Scientist: The target is a glutaredoxin domain-containing protein from Actinomyces, possibly just one domain of it: MMGTHDHRTPWLDVYTLPSCPQCEQTLHHIDHIGARHRARPLADHPDAQALAAEHHVSSAPVVVAMSPVGLVAGVWGGHRPDLIRAHLEAFSDVPSVWDETEEAAS
The starting design is an 86-residue minibinder: SKRRVEDQLRELIDIIPKNNGGNVIVVTYAKNLRKKVKAEPEISPKLRKAAGDVIRIIIKRGERRGPSPKLDKAMDELRKALREAQ

Predicted starting complex, target first:
């Protein structure tokens, strides 16, 4: 549904530095799995710099994981495919095996 | 706003069972939601207590998974409080 106001997809804000191998690795991984994300230069975002400091993040990229309703659900540094996976799984809308009465369409 | 915090609490309720009661993302979510609940003056006392009970349990459990009757009971109370707040 294009143009609706209800976007129930988690996303990842990836704050990068120049000449950053882990940033490239992270964005390649995210692109490969097809996760919703935005890539932004860390230098231009003092709010992300402050979050990184608060969470003792000292390596790039600084990744801020966002819930569908817009709450920060994670802040980390470096290439962390384990945390990327955990974030997407946390908000996955996968029906249980016992929930056979729900329709397959969402 | 009160509505935004209630939406975030509903999101928390949805993600806890999907994650078997534990996931580092859910713990971080709960910590941030605690701040939002504390900052919202229009949350009823009943909803504030029920939310606080669930949030406290999730933060204490961390990444541990598995059944928790204490969490199940707290979740039922939060669901009731959210229904009554509508």
């Amino acid at each position: 549904m294009m143009g609706t106001h209800d976007h129930r997809t988690p996303w990842l804000d990836v704050y990068t530095l120049p000449s950053c191998p882990q940033c490239e690795q992270t964005l390649h991984h995210i692109d490969h799995i097809g996760a919703r994300h935005r890539a932004r230069p860390l230098a231009d975002h003092p709010d992300a710099q402050a979050l990184a400091a608060e969470h003792h993040v000292s390596s790039a990229p600084v990744v801020v994981a966002m819930s569908p309703v817009g709450l920060v659900a994670g802040v980390w540094g470096g290439h962390r495919p384990d945390l990327i996976r955990a974030h997407l799984e946390a908000f996955s809308d996968v029906p249980s095996v016992w929930d056979e009465t729900e329709e397959a369409a969402s | 706003s009160k509505r935004r915090v209630e939406d975030q609490l509903r999101e928390l309720i949805d993600i806890i069972p999907k994650n078997n009661g534990g996931n580092v993302i859910v713990v971080t979510y709960a910590k941030n939601l605690r701040k939002k609940v504390k900052a919202e003056p229009e949350i009823s006392p009943k909803l504030r207590k029920a939310a606080g009970d669930v949030i406290r349990i999730i933060i204490k459990r961390g990444e541990r998974r598995g059944p928790s009757p204490k969490l199940d009971k707290a979740m039922d109370e939060l669901r009731k409080a959210l229904r009554e707040a509508q």
What does the site look like?

Colleague: Mostly greasy. Target S67 to V72 form a loop, A73, G74 and W76 lie in strands, and L83, A86, H87, A90 and F91 lie on helices. Acidic E54 and D93 sit at the edges. The binder meets this with its first two helices. In the parent, E11 hydrogen-bonds to S67 and the V69 backbone, while I25 and Y29 cover much of the greasy surface. Structures and rankings here all come from computation; nobody has measured the binding.

Scientist: The first trial makes two substitutions, N to Y at position 19 in helix 1 and Y to Q at position 29 in helix 2. What happens?

Colleague: It ranks far worse, so the parent stays. N19 hydrogen-bonds to the backbone of target A90, and Y29 packs against S67, L71, A73 and F91. With both changed, the prediction gives no pose firm enough to read contacts from. Glutamine is polar and lacks an aromatic ring, which probably suits that greasy pocket poorly, but the pair can't be separated.

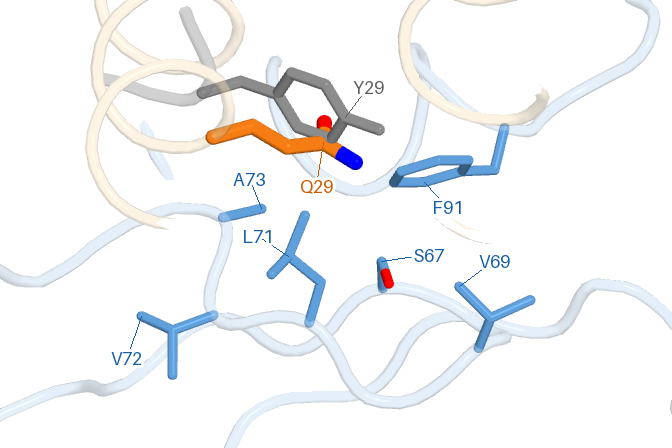
Y to Q at position 29, with the old side chain in gray, the new one in orange and target residues including S67, L71, A73 and F91 in blue. These views use one predicted model apiece and draw its polar contacts as dashes; the description keeps to bonds found in a majority of the models.

Scientist: Next, Y to T at position 29 comes with K to W at position 36, also in helix 2. How does that trial fare?

Colleague: The modelled interaction gets weaker, and the parent is kept. T29 reaches only target L71, where Y29 touched four residues. W36 loses most of K36's packing on L71. The small threonine likely leaves much of the pocket uncovered, though tryptophan may share the blame.

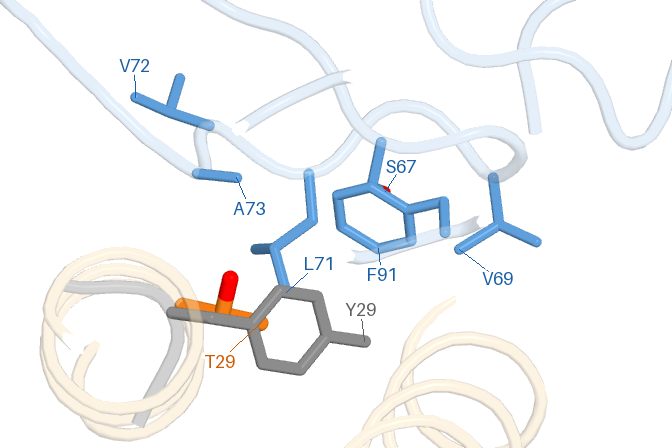
Y to T at position 29, near target S67, L71, A73 and F91.

Scientist: What about V to P at position 24, near the start of helix 2, with M to K at position 75 in helix 4?

Colleague: Far worse, and neither substitution is kept. V24 has only slight contact with target L83, while P24 packs against A86. Position 75 has no steady target contact either way. So the contacts don't explain the drop; proline's poor fit within helices is a possible cause.

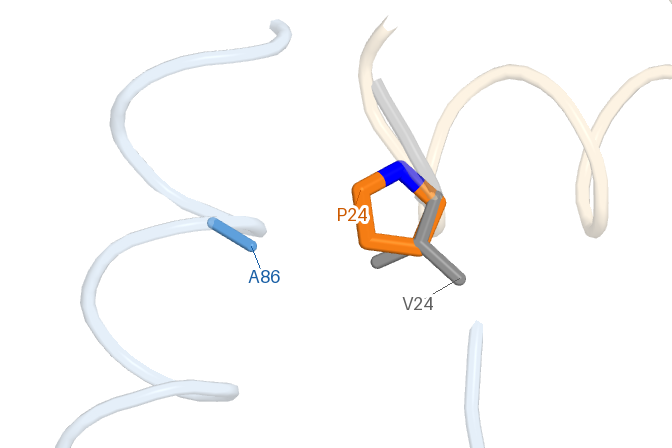
V to P at position 24, with the old binder laid onto the new pose beside target A86.

Scientist: Now E to A at position 11 in helix 1, together with L to R at position 33 in helix 2?

Colleague: That trial ranks far worse, leaving the parent unchanged. E11 holds S67 and the V69 backbone through hydrogen bonds and also packs on V69 and F91; L33 packs on L71. No dependable pose emerges for the double variant. Alanine can't make E11's side-chain hydrogen bonds, a likely part of the loss, but arginine at 33 changes too.

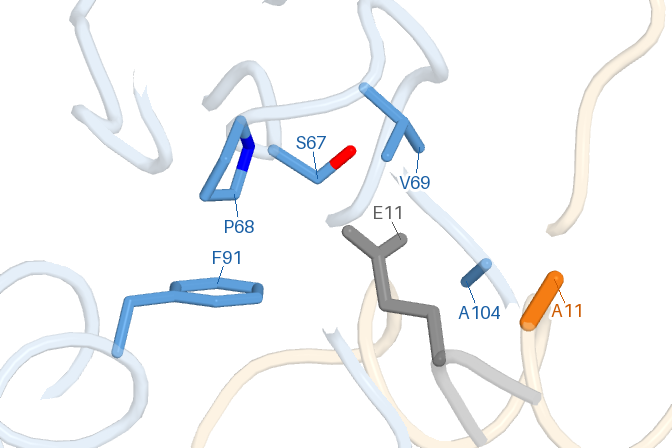
E to A at position 11, near target S67, V69 and F91.

Scientist: A single substitution follows: I to N at position 25 in helix 2. Its effect?

Colleague: The modelled interaction gets far weaker, so I25 stays. It packs against target A73, A86, H87 and A90. N25 keeps packing on H87 and gains a hydrogen bond to the A73 backbone, but loses the rest. A polar side chain in a greasy patch is the likely problem, and here no second substitution clouds the reading.

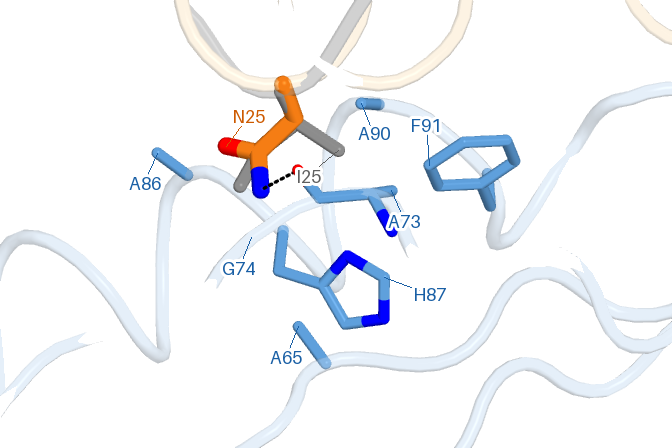
I to N at position 25, near target A73, A86, H87 and A90.

Scientist: And I to V at the same position, paired with T to D at position 28, one helical turn along?

Colleague: Again far worse, and the parent stands. T28 packs on target A73. The predicted pose is too uncertain to show what V25 and D28 do. Valine is smaller than isoleucine, and aspartate brings a charge to a greasy area; either could hurt.

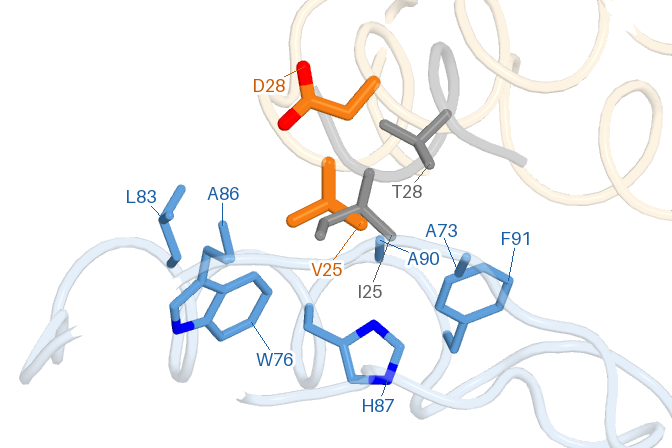
I to V at position 25 and T to D at position 28, near target A73, A86, H87 and A90.

Scientist: Y to F at position 29 keeps the ring. It comes with K to M at position 35 in helix 2. Where does it rank?

Colleague: Far worse than the parent, which remains in place. Y29's listed contacts are all packing, so they don't show why phenylalanine would fail. K35 forms a salt bridge with target E54, and uncharged methionine can't, which may account for part of the drop. The pose itself is unreliable.

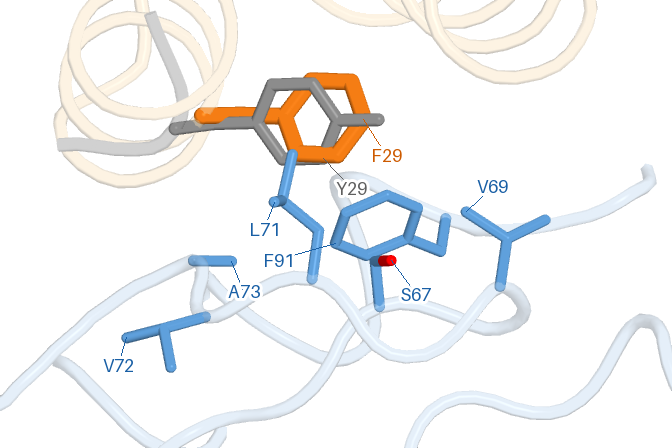
Y to F at position 29, near target S67, L71, A73 and F91.

Scientist: Then N to T at position 32 in helix 2, with M to L at position 75 in helix 4?

Colleague: This pair ranks better and becomes the parent. T32 keeps N32's packing on target L71 and its hydrogen bond to the V72 backbone, and adds packing on V72. Threonine's methyl group probably suits that greasy spot. Elsewhere, I25 trades A73 for F91, and N23 loses its hydrogen bond to the A86 backbone. L75 has no steady target contact, yet its share can't be ruled out.

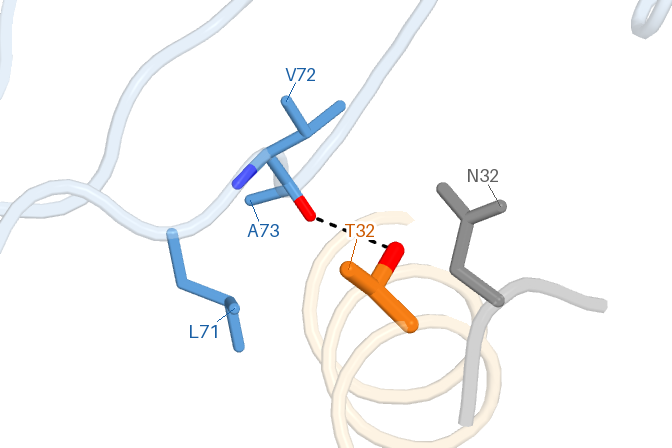
N to T at position 32, near target L71, V72 and A73.

Scientist: On that new parent, I to K at position 15 in helix 1 joins R to T at position 65 in a loop. What is the result?

Colleague: It ranks far worse, and both substitutions are dropped. K15 still packs on target F91 and gains a salt bridge with D93, but K18 loses its own bridge to D93, and N19 loses its contacts with A90. Swapping a greasy side chain for a charged one beside F91 seems a poor trade. Position 65 shows no steady contact before or after.

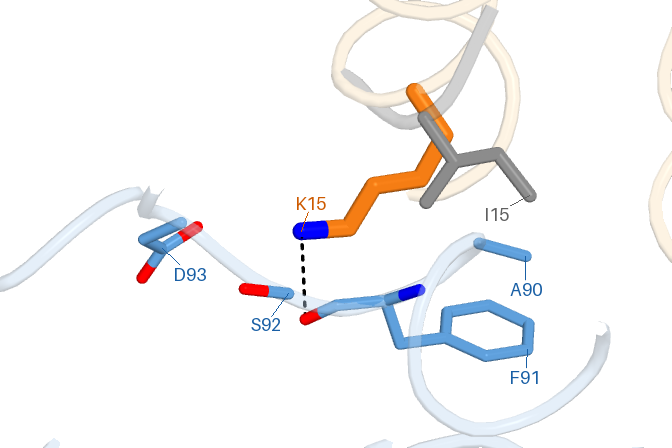
I to K at position 15, near target A90, F91, S92 and D93.

Scientist: N to K at position 20, late in helix 1, is tried alone. Does the ranking move?

Colleague: Yes, it ranks better, and K20 joins the parent. Neither N20 nor K20 has a steady target contact. What changes is nearby: N23 regains its hydrogen bond to the A86 backbone and packs on A90. The contacts don't show how K20 would cause that.

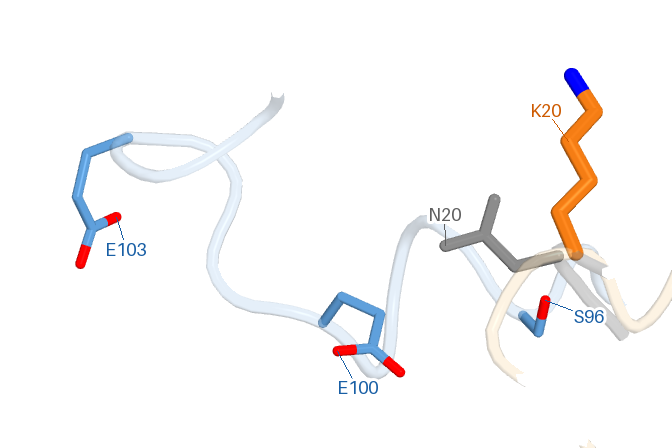
N to K at position 20, with target S96, E100 and E103.

Scientist: Back in helix 2, T to V at position 28 is combined with Y to R at position 29. What do the predictions say?

Colleague: The modelled interaction gets far weaker, and the parent holds. T28 packs on A73, and Y29 covers S67, L71, A73 and F91; the variant has no trustworthy pose. A charged arginine in place of an aromatic ring likely fits this greasy surface badly, though valine's part is unknown.

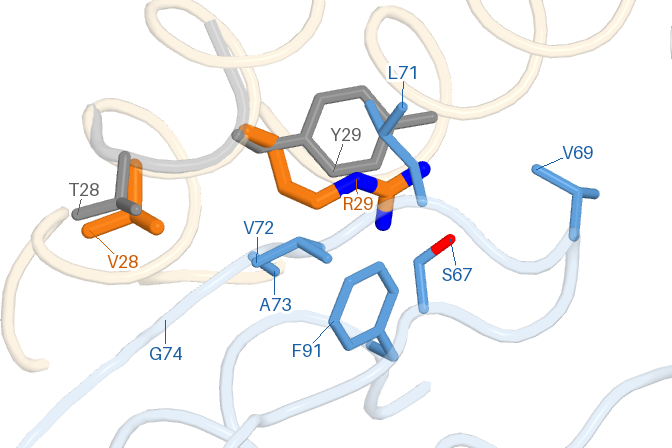
T to V at position 28 and Y to R at position 29, laid onto the earlier design's pose near target L71, A73 and F91.

Scientist: What comes of Q to L at position 8 and I to A at position 16, both in helix 1?

Colleague: The pair ranks better and is carried forward. L8 packs on target V69 and L71, as Q8 did, and a greasy side chain probably suits them more. Position 16 has no steady target contact. Around them, R4 gains a hydrogen bond to the V69 backbone. K18 swaps its D93 salt bridge for a hydrogen bond to the E89 backbone and packing on A90, while N19 loses its A90 contacts. The credit can't be divided.

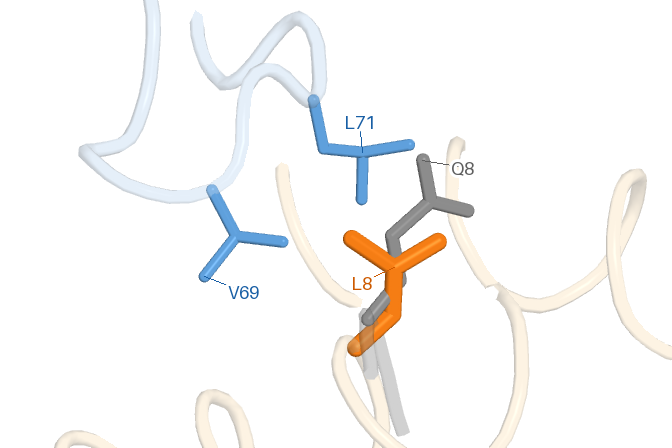
Q to L at position 8, near target V69 and L71.

Scientist: With that parent, E to D at position 11 goes with T to L at position 28. How does the trial rank?

Colleague: Far worse, so neither stays. D11 packs on V69 but loses both of E11's hydrogen bonds and its packing on F91. L28 makes only slight contact with A73 and G74. Aspartate's shorter side chain may not reach as E11 does, but leucine muddies the comparison.

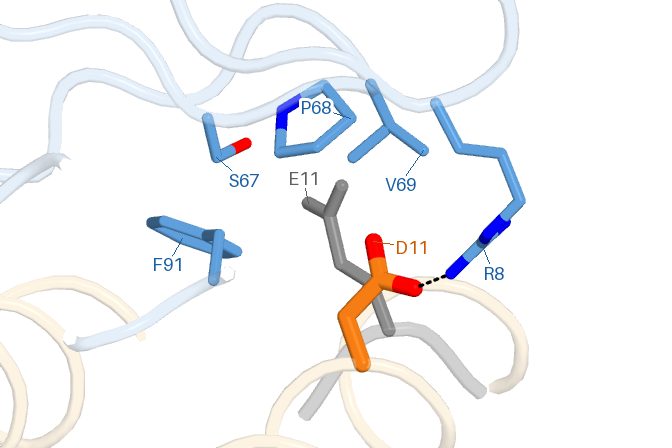
E to D at position 11, near target R8, S67, V69 and F91.

Scientist: G to I at position 21, at the end of helix 1, is paired with T to M at position 28. Outcome?

Colleague: It ranks worse, and the parent is kept. G21's faint contact with target S96 and W98 disappears. M28 only grazes A73, G74 and L83, so the longer side chain appears to bring no firm packing. N23 gains packing on A90, evidently not enough to compensate.

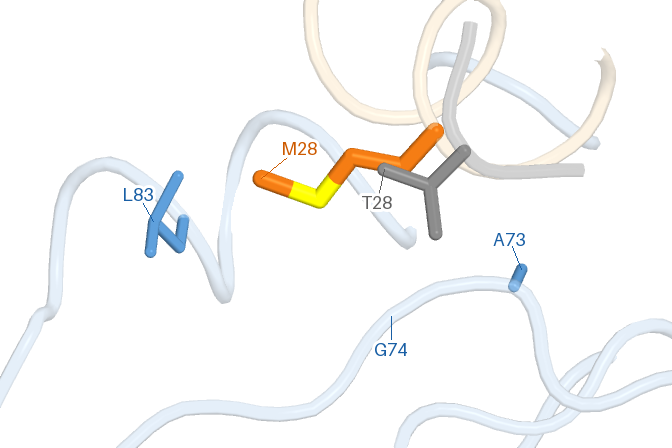
T to M at position 28, near target A73, G74 and L83.

Scientist: And E to A at position 11 with G to L at position 21?

Colleague: The modelled interaction gets weaker; the parent remains. A11 still packs on V69, but the hydrogen bonds to S67 and the V69 backbone are gone, as alanine's small, nonpolar side chain would suggest. L21 has only faint contact with W98. Y29 also loses F91, and K18 loses A90.

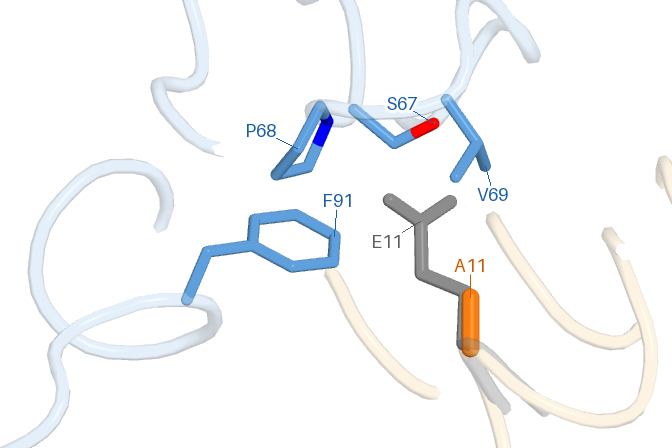
E to A at position 11, near target S67, P68, V69 and F91.

Scientist: E to D at position 11 is also tried alone. What does that isolate?

Colleague: A far worse ranking from this substitution by itself, so E11 stays. D11 forms a salt bridge with target R8 but gives up S67, V69 and F91. The new charge pairing evidently doesn't make up for them; the shorter side chain is again the likely reason. R4 and R65 lose contacts too.

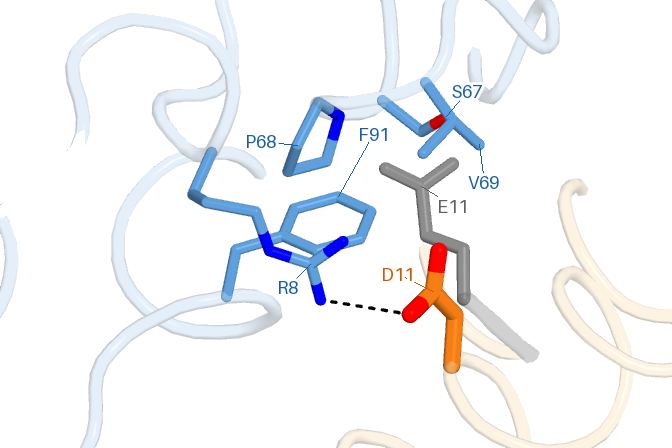
E to D at position 11, near target R8, S67, V69 and F91.

Scientist: Then L to Y at position 33 in helix 2, with G to M at position 66 in a loop?

Colleague: It ranks about the same, and the parent is left as it was. Y33 packs on target L71, which L33 only brushes, while M66 touches W98 as faintly as G66. T28 trades its packing on A73 for a hydrogen bond to that residue's backbone, and R4 loses one to G70. Gains and losses may roughly cancel.

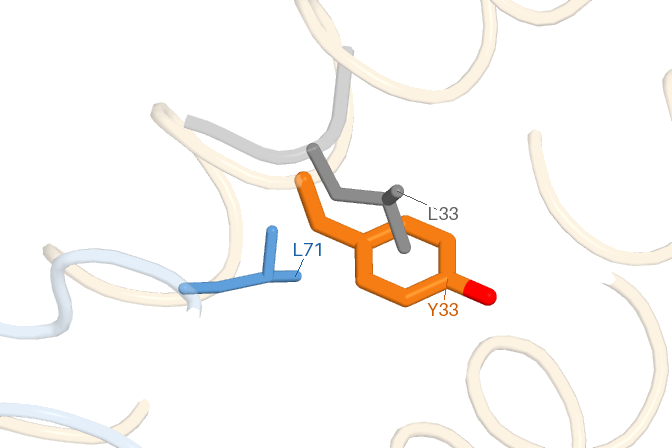
L to Y at position 33, near target L71.

Scientist: Which design is the overall best, then?

Colleague: The parent from the Q8 and I16 trial, which ranks far better than the starting design. It carries L8, A16, K20, T32 and L75: SKRRVEDLLRELIDIAPKNKGGNVIVVTYAKTLRKKVKAEPEISPKLRKAAGDVIRIIIKRGERRGPSPKLDKALDELRKALREAQ

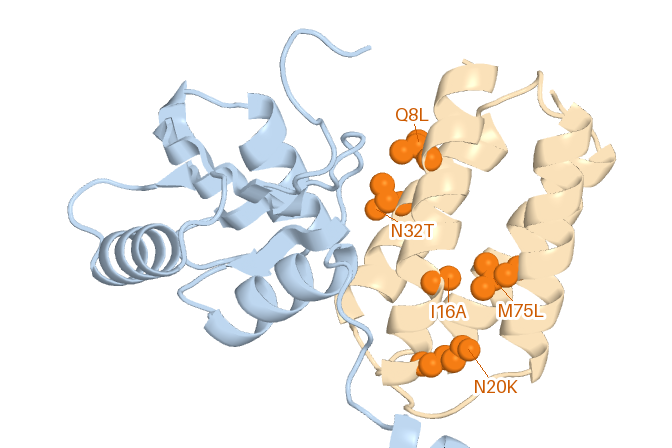
The whole final complex, with the target in pale blue, the binder in pale orange and the side chains that differ from the start as orange spheres.

Scientist: What does this target want from a binder?

Colleague: The predictions favor a greasy core with well-placed polar contacts around it. Position 11 wants glutamate: aspartate alone ranks far worse, and both alanine trials also fall, though with partners. Position 25 wants a greasy side chain, isoleucine so far; asparagine alone is far worse, and valine fell only alongside D28.

Position 29 favors tyrosine, which covers S67, L71, A73 and F91. Glutamine, threonine, phenylalanine and arginine all rank lower, but each came with another substitution. The same doubt applies to threonine at 28, where aspartate, valine, leucine and methionine did no better.

Leucine at 8 suits V69 and L71, and threonine at 32 suits L71 and V72, though both arrived in pairs. Around the rim, R4, K18 and N23 hydrogen-bond to the target's backbone, and K35 pairs with E54; keeping them is sensible, though only K35 was varied, and not alone.

Avoid polar or charged side chains in the greasy center, and be wary of lysine at 15 and proline at 24, both from paired trials. Position 33 looks more forgiving of tyrosine. K20 helps the predicted ranking without touching the target, so contacts alone don't tell the whole story.